Nanobody variants against an Alteromonas DUF3630 protein

The target is a DUF3630 domain-containing protein from Alteromonas.

Target sequence: MPPHAANLTHAIQLTEHGVTLALPLPQTPLKTQQWVAQFGARFALNLGEPDWGADRYQIALSNEVVSCLLCIEWLCEAIWLEPLGASQSPQQLHRYLIDRLKTENA

Starting nanobody sequence: EVQLVESGGGLVQPGRSLTLSCAASGFTVSTSSMPWYRQAPGKQRELVAAIMRDRLYYADSVKGRFTISRDNAKNSIYLQMNSLRPEDTALYYCQAARDHDRPRIYWGQGTQVTVSS

Modelled complex:
């Protein structure tokens, strides 16, 4: 995952169903594991067990305030997050990520 | 106040079935993403199944054997578990997220499923 906050703010885009990450896709299983670990560390999210599909990767990420499913789909060249848990909205998830970028840049 | 109560766990033989339920209060399940997680001793918590806004999610290990469903009249989510294996032994939880101003994740106490000969 790219390291710099200014580029990350633009790349983290609210959508109707969640949050899209306009970032380069990791190209190998090892790079995917590294990418996801760096994302979790950057946003203070605990990693669940990864779930590998044919051309997709999914992993639950959570902490005390947010829960989401991180999805990578290589055929669609997409990375996105979907909120998990009742009453959690795409806006809450997006706000958490943006606020975390501000805190880490201080 | 958000509360989640899981039930339906028990001791069963391999190949048998169980239905877990998660009764919710303090929010409406009909408009929410609702996950089921499990945690076996010594393992990290695993997302097993979820009703998402536009789709259903199942972990590869349970696909074809487990079915998640929603009953809006009872404000409840269910997990039908068929062809149970010893590897399905775990404490099963549902989860809720609440409150736009002060987001918080809530977990139920869980219901134990034990699959043993």
């Amino acid at each position: 995952m790219p390291p710099h906050a200014a580029n990350l703010t633009h790349a983290i885009q609210l959508t109707e169903h969640g949050v899209t990450l306009a970032l380069p896709l990791p190209q190998t299983p090892l790079k995917t594991q590294q990418w996801v670990a760096q994302f979790g560390a950057r946003f203070a999210l605990n990693l669940g067990e990864p779930d590998w599909g044919a051309d997709r990767y999914q992993i639950a990420l959570s902490n005390e305030v947010v829960s989401c499913l991180l999805c990578i789909e290589w055929l669609c060249e997409a990375i996105w997050l979907e909120p998990l848990g009742a009453s959690q909205s795409p806006q809450q998830l997006h706000r958490y990520l943006i606020d975390r970028l501000k805190t880490e840049n201080a | 106040e958000v509360q989640l109560v899981e039930s339906g766990g028990g001791l069963v033989q391999p190949g048998r079935s169980l239905t877990l339920s998660c009764a919710a209060s303090g929010f409406t399940v009909s408009t929410s993403s609702m996950p089921w997680y499990r945690q076996a001793p010594g393992k990290q918590r695993e997302l097993v199944a979820a009703i998402m806004r536009d789709r259903l999610y199942y972990a590869d290990s349970v696909k074809g054997r487990f079915t998640i469903s929603r009953d809006n009249a009872k404000n409840s989510i269910y997990l039908q578990m068929n062809s149970l294996r010893p590897e399905d032994t775990a404490l099963y939880y549902c989860q809720a997220a609440r409150d736009h101003d002060r987001p918080r994740i809530y977990w139920g106490q869980g219901t134990q499923v034990t699959v043993s000969s």

All structures and binding outcomes here are computed predictions, not measurements.

Would the Ile105Phe variant, in CDR3 (numbering runs sequentially along each chain), hurt the binder's grip on the target?

Prediction: Yes, it would greatly weaken binding. In the starting design, Ile105 lies against the target's Glu64, Val65, Val66 and Ser67, and its backbone hydrogen-bonds to that of Glu64. With phenylalanine, the binder cannot be placed reliably. A compact, branched side chain suits the neighbouring valines, and a broad ring may not fit.

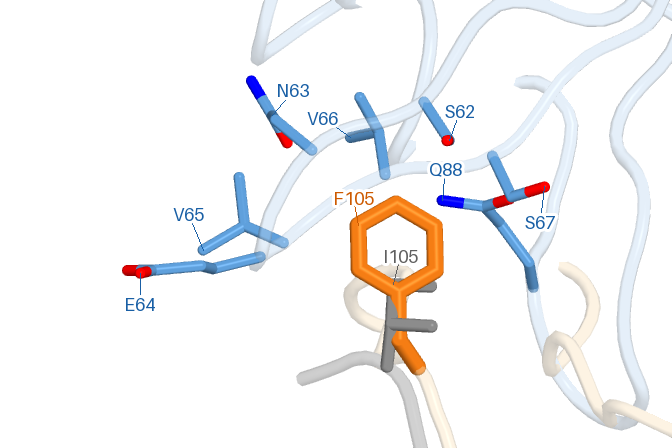
Ile105Phe overlaid on the earlier pose, with the old side chain in gray, the new one in orange and target residues, including Glu64, Val65, Val66 and Ser67, in blue. These views use one predicted model apiece and draw its polar contacts as dashes; only those that persist from model to model count as bonds in the text.

Does a variant pairing Ser32His, in CDR1, with Ile105Phe hold on to the target more tightly?

Prediction: Seemingly not; its grip loosens sharply. The binder's Ser32 touches target Ala86 and hydrogen-bonds to the backbone of target Ser87, but the variant yields no dependable complex to compare. Since Ile105Phe is already damaging alone, this says little about the histidine.

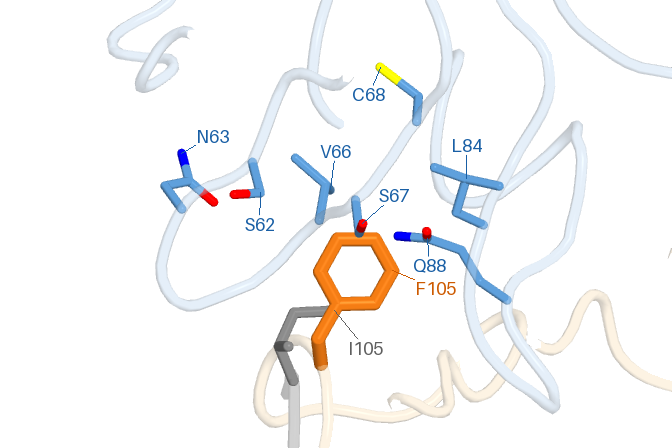
Ile105Phe overlaid on the earlier pose, near target Val66, Ser67 and Leu84.

Could you say whether Tyr57Asn, in CDR2, is a favourable change for binding the target?

Prediction: No, it is strongly unfavourable, and the starting design remains the best so far. The binder's Tyr57 hydrogen-bonds to target Asp51 and rests against Asp51, Gln58 and Leu69. With asparagine, no convincing binding position emerges. Asparagine can form hydrogen bonds too, but probably lacks the reach and flat surface to cover this patch.

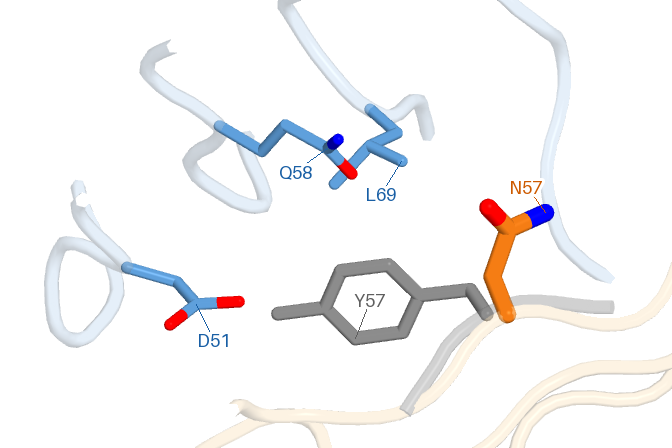
Tyr57Asn overlaid on the earlier pose, near target Asp51, Gln58 and Leu69.

Would Ala97Phe, in CDR3, hurt the binder's grip?

Prediction: No, it would improve it, making this the best design so far. Phe97 keeps alanine's backbone hydrogen bond to target Ala86 and its contact with Gln88, while also reaching Ser87 and the helix residue Gln92. Covering more of the target may explain the gain, although other contacts shift too. For example, binder Arg53 gains a hydrogen bond to target His17 and binder Leu4 meets target Ala86, while binder Ser32 and Ser33 lose their contacts with that alanine.

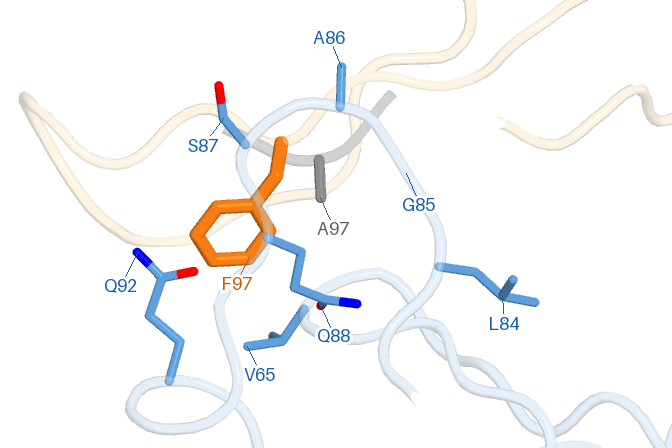
Ala97Phe beside target Ala86, Ser87, Gln88 and Gln92.

With Phe97 carried forward, does adding Ser32His and Ile105Phe make the binder hold on more tightly?

Prediction: Seemingly not; its grip is far looser. Ser32 now only grazes target Ser87, whereas Ile105 still lines the target from Glu64 to Ser67. Replacing both leaves the binder's placement uncertain, so Phe97 does not make this pair tolerable.

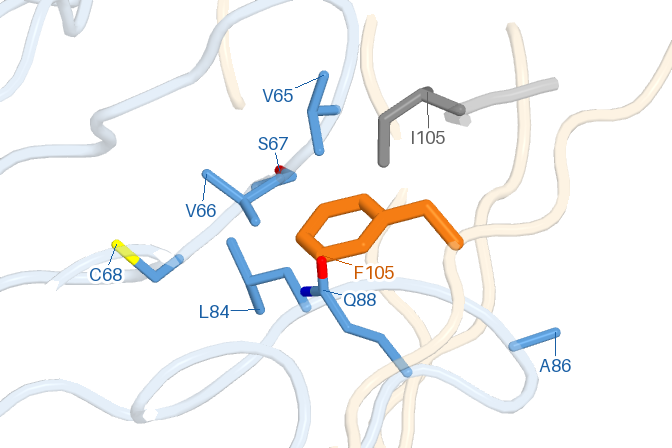
Ile105Phe overlaid on the earlier pose, near target Val65, Val66 and Ser67.

Is Ser33Thr, in CDR1, together with Tyr57Arg a favourable change?

Prediction: No, it is highly unfavourable. Beforehand, the backbone of binder Ser33 pairs with that of target Gly85, and binder Tyr57 covers target Asp51, Gln58 and Leu69. Afterwards there is no trustworthy arrangement. Arginine might seem a natural partner for Asp51, but its charge may be a poor exchange for a ring over Leu69. Threonine's extra methyl group could also be responsible.

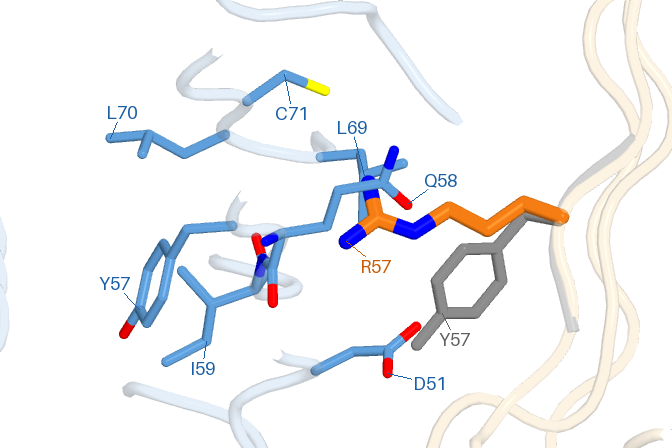
Tyr57Arg overlaid on the earlier pose, near target Asp51, Gln58 and Leu69.

Would combining Ser33Ile with Arg53Tyr, in CDR2, hurt the binder's grip?

Prediction: Yes, it would weaken binding severely. Ser33 holds the backbone of target Gly85, and Arg53 both touches and hydrogen-bonds to target His17. The variant finds no clear seat on the target. Isoleucine could crowd the close approach of the backbones, or tyrosine could fail to replace the flexible arginine, and these effects cannot be separated here.

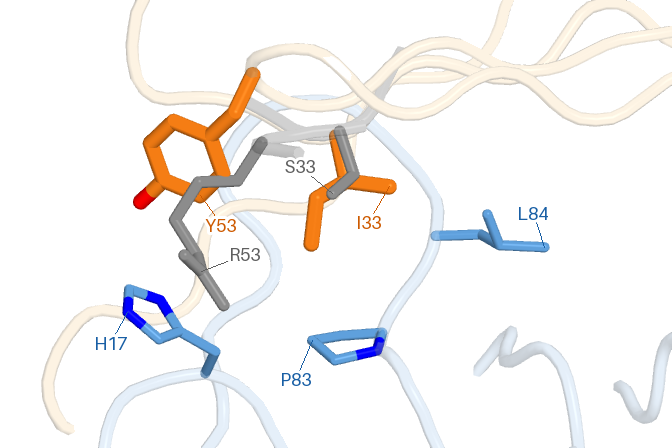
Ser33Ile and Arg53Tyr overlaid on the earlier pose, near target His17, Pro83 and Leu84.

Does the Phe97 design hold on more tightly with Ser32His as its only new substitution?

Prediction: Seemingly not; its grip loosens greatly. Ser32 merely brushes target Ser87, yet histidine leaves the complex poorly defined. Losing so faint a contact does not explain the result. One possibility is that the larger ring lacks room while Phe97 occupies the same target loop.

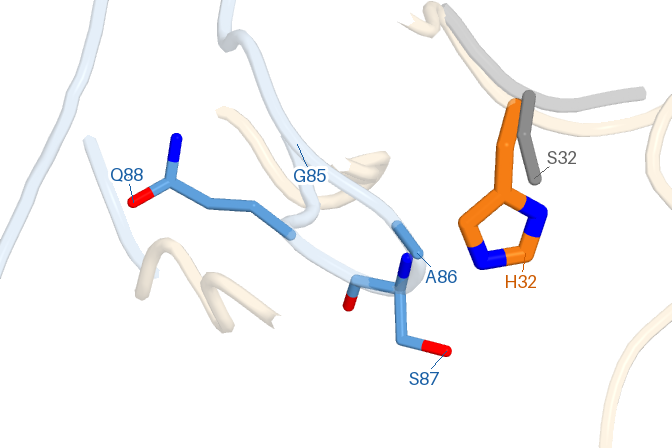
Ser32His overlaid on the earlier pose, near target Gly85, Ala86, Ser87 and Gln88.

Could you say whether Met52Leu, in CDR2, is favourable for binding?

Prediction: No, it is unfavourable, and the Phe97 design stays ahead. Met52 sits against target Leu69, whereas leucine only skims Leu69, Glu82 and Leu84. Binder Phe97 also trades target Gln92 for Val65, and binder Leu4 and Gln95 lose touch with target Ala86 and Gly85, respectively. Both side chains are hydrophobic, but the longer, unbranched methionine probably reaches this strand surface more easily.

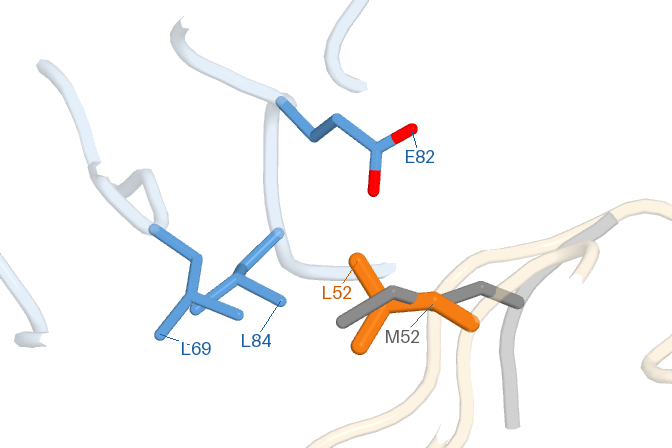
Met52Leu beside target Leu69, Glu82 and Leu84.

Would Ser32His together with Phe97Gly hurt the binder's grip?

Prediction: No, it would improve it, and this becomes the best design so far. The substituted residues themselves do little: His32 lightly touches target Gly85 and Ala86 in place of Ser87, and Gly97 gives up phenylalanine's packing and backbone hydrogen bond for a slight touch on Ser87. The gains lie elsewhere. Binder Ser33 hydrogen-bonds to target Glu82, binder Arg55 leans on target Trp80, and the backbone of binder Leu56 hydrogen-bonds to target Gln58. Binder Asp60 also escapes the like charge of target Asp51, though binder Leu4 and Met34 lose contact with target Ala86.

Histidine at 32 is thus harmful with Phe97 but accepted with Gly97. Removing the ring may let the binder settle differently, though what glycine would achieve alone is unknown.

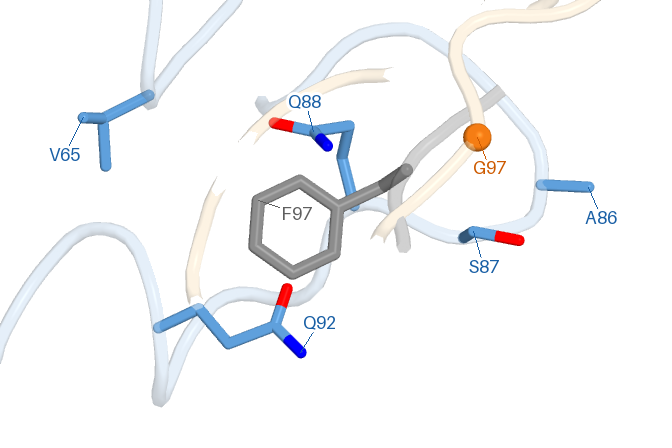
Phe97Gly beside target Ala86, Ser87, Gln88 and Gln92.

With His32 and Gly97 carried forward, does the Arg53Leu variant hold on more tightly?

Prediction: Seemingly not; its grip is much weaker. Arg53 lies against target His17, and with leucine no credible complex forms. That modest contact hardly accounts for so large a loss, but a long side chain with a polar tip may suit this loop better than a short hydrophobic one.

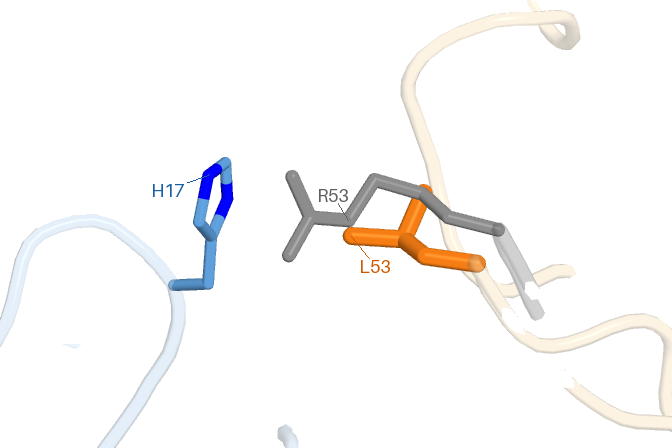
Arg53Leu overlaid on the earlier pose, near target His17.

Is Ala59Leu, in CDR2, a favourable change for binding the target?

Prediction: Yes, it is favourable, giving a new best design so far. Alanine scarcely reaches target Glu49, while leucine rests against it. Although glutamate ends in a charge, its carbon stem offers a surface for a hydrophobic neighbour. Binder Asp60 also no longer sits close to Glu49, so better packing and less repulsion may both contribute.

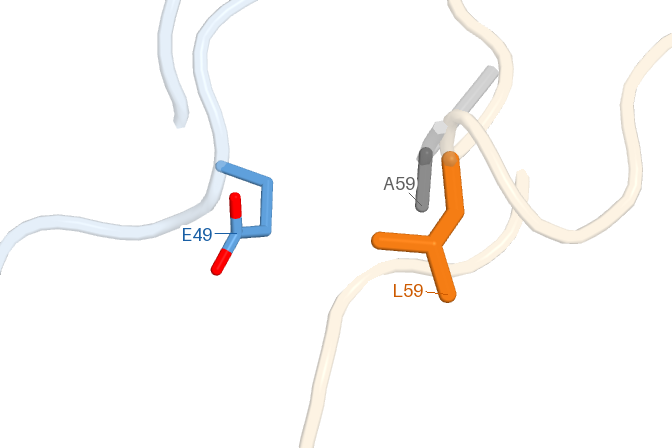
Ala59Leu beside target Glu49.

With Leu59 retained, would His32Ser and Tyr57Arg hurt the binder's grip?

Prediction: Yes, they would greatly weaken binding. His32 now rests on target Ala86, while binder Tyr57 hydrogen-bonds to the backbone of target Glu49 and covers Asp51 and Leu69. The variant has no reliable docking position. Earlier losses on replacing the tyrosine make it a likely cause, but restoring serine could matter too.

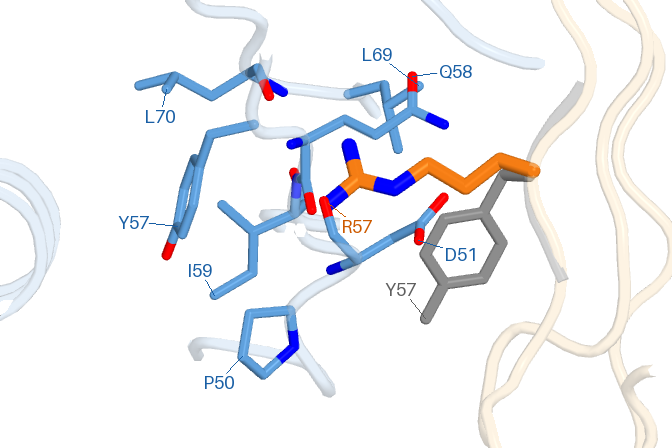
Tyr57Arg overlaid on the earlier pose, near target Pro50, Asp51 and Leu69.

Does the Ile105His variant hold on to the target more tightly?

Prediction: Seemingly not; its grip loosens drastically. Ile105 nestles against target Glu64, Val65 and Val66, still pairing with the backbone of Glu64. With histidine, the binding position becomes uncertain. A flat, polar ring is probably a poor match for the valines in both shape and chemistry.

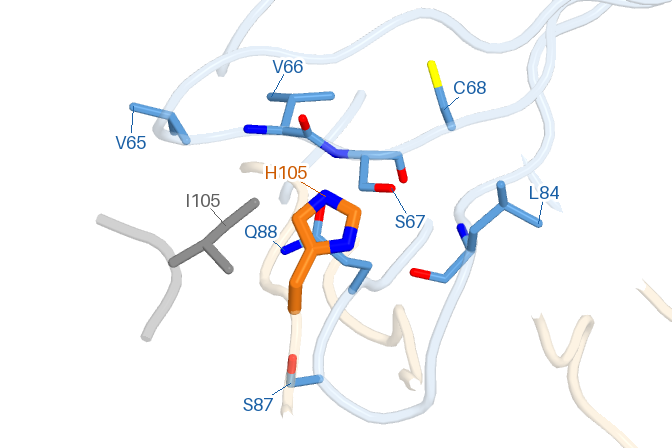
Ile105His overlaid on the earlier pose, near target Val65, Val66 and Ser67.

Could you say whether Ile105Ser is a favourable change?

Prediction: No, it is very unfavourable. Isoleucine's fit along target Glu64 to Val66 gives way to an ill-defined complex. Serine is small, so crowding cannot explain every loss at this position. Taken with phenylalanine and histidine, it suggests a need for enough hydrophobic surface in a compact shape.

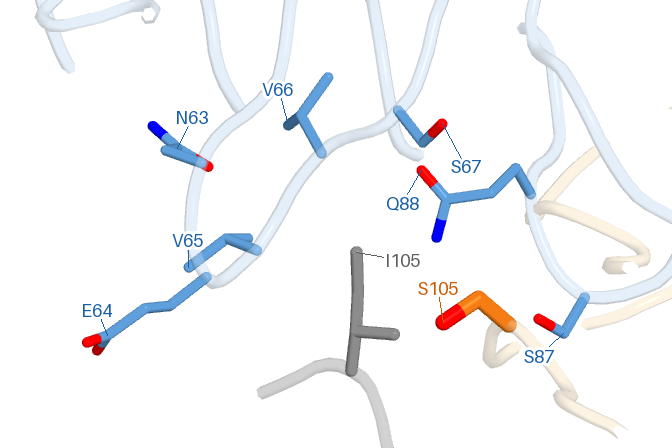
Ile105Ser overlaid on the earlier pose, near target Glu64, Val65 and Val66.

Would Ser33Gly with Tyr57Lys hurt the binder's grip?

Prediction: Yes, binding would be far weaker. Ser33 hydrogen-bonds to target Glu82 as well as the backbone of Gly85, and binder Tyr57 spans target Glu49, Asp51 and Leu69. The variant cannot be positioned with any assurance. Glycine removes a hydroxyl and loosens the backbone, while lysine lacks an aromatic face, and either could be costly.

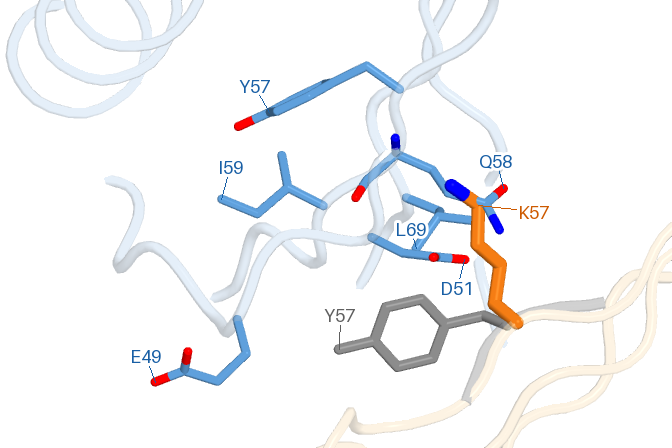
Tyr57Lys overlaid on the earlier pose, near target Glu49, Asp51 and Leu69.

Does a variant with Gln95Ala and Gly97Ala, both in CDR3, hold on more tightly?

Prediction: Seemingly not; its grip is far looser. Gln95 has no consistent target contact and Gly97 only grazes target Ser87, yet the variant binds in a different pose, with Ala95 against target Leu75 and Ala97 against target Asp55. The old contacts do not explain this. One or both positions may help shape CDR3, although the starting design accommodates Ala97.

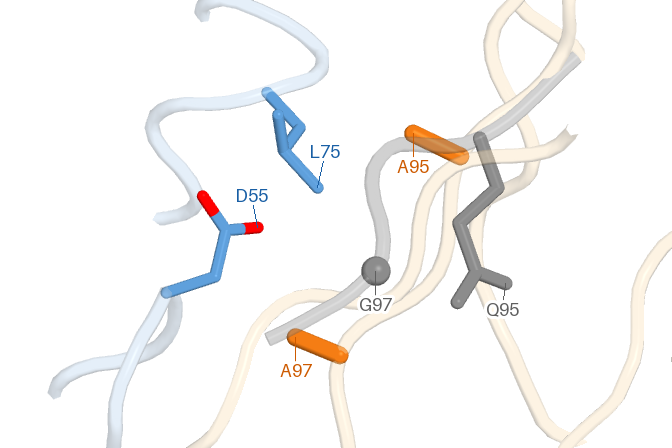
Gln95Ala and Gly97Ala near target Leu75 and Asp55, with the old binder overlaid on the new pose.

Is Arg55Asn with Leu56Ile, both in CDR2, a favourable change?

Prediction: It is neutral, neither favourable nor harmful, and is not carried forward. Arg55 forms a salt bridge with target Glu82, leans on Trp80 and hydrogen-bonds to Gln58, but sits near the target's positively charged Arg56. Asn55 loses the bridge and packing, keeps the bond to Gln58, and replaces the repulsion with a hydrogen bond to Arg56. Ile56 preserves leucine's backbone bond to Gln58, while binder Ser33 loses its packing against Glu82. The gains and losses appear to cancel.

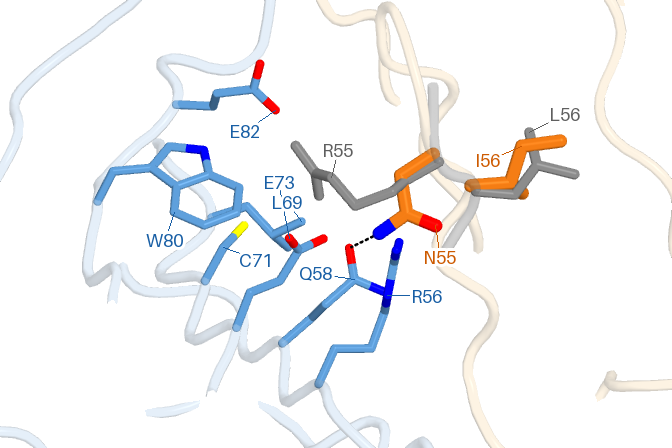
Arg55Asn and Leu56Ile beside target Arg56, Gln58, Trp80 and Glu82.

Would Met52Phe with Tyr57Asn hurt the binder's grip?

Prediction: Yes, it would weaken binding severely. Met52 touches target Leu69 and Glu82, and binder Tyr57 shares Leu69 while also reaching Glu49 and Asp51. Replacing both leaves no convincing complex. Tyr57Asn alone is already damaging in the starting design, so the effect of Phe52 remains unclear.

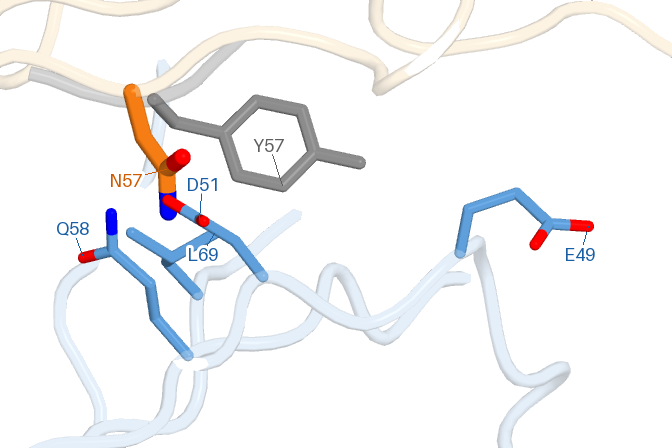
Tyr57Asn overlaid on the earlier pose, near target Glu49, Asp51, Gln58 and Leu69.

The best design overall differs from the start by Ser32His, Ala59Leu and Ala97Gly. It is predicted to bind far better, and its interface is modelled with confidence.

Final sequence: EVQLVESGGGLVQPGRSLTLSCAASGFTVSTHSMPWYRQAPGKQRELVAAIMRDRLYYLDSVKGRFTISRDNAKNSIYLQMNSLRPEDTALYYCQAGRDHDRPRIYWGQGTQVTVSS

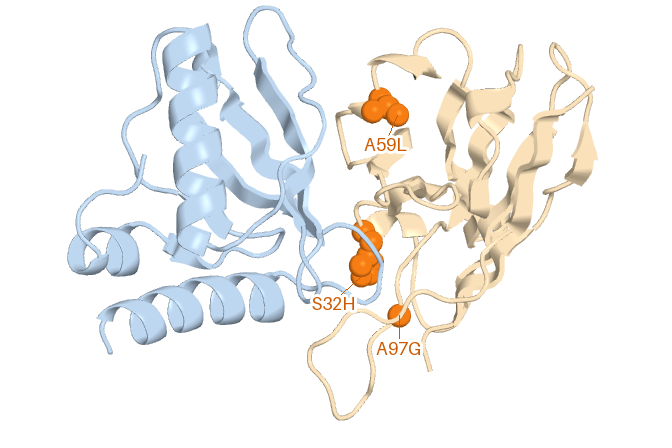
The whole final complex, with the target in pale blue, the binder in pale orange and the side chains that differ from the start as orange spheres.

The predictions favour a binder that covers the target's hydrophobic patches with closely fitting side chains. Against target Val65 and Val66, that means isoleucine at 105, avoiding phenylalanine, histidine and serine. Over target Leu69, it means flexible methionine at 52 in preference to leucine, and aromatic tyrosine at 57. Every variant lacking that tyrosine fares much worse, though only asparagine is tested alone. Leucine at 59 extends the packing to target Glu49.

Among the polar contacts, the predictions favour keeping the long Arg53 beside target His17 and, on evidence from paired substitutions only, the small Ser33 beside target Glu82 and Gly85. Binder positions 55 and 56 are more forgiving, at least when their hydrogen bonds to target Gln58 survive. Along the target loop from Gly85 to Gln88, binder positions 32 and 97 are best chosen together: Ser32 with Phe97 improves predicted binding, His32 with Gly97 improves it further, and His32 with Phe97 is a pairing to avoid. So is alanine at both 95 and 97, even though the residues it replaces hardly touch the target.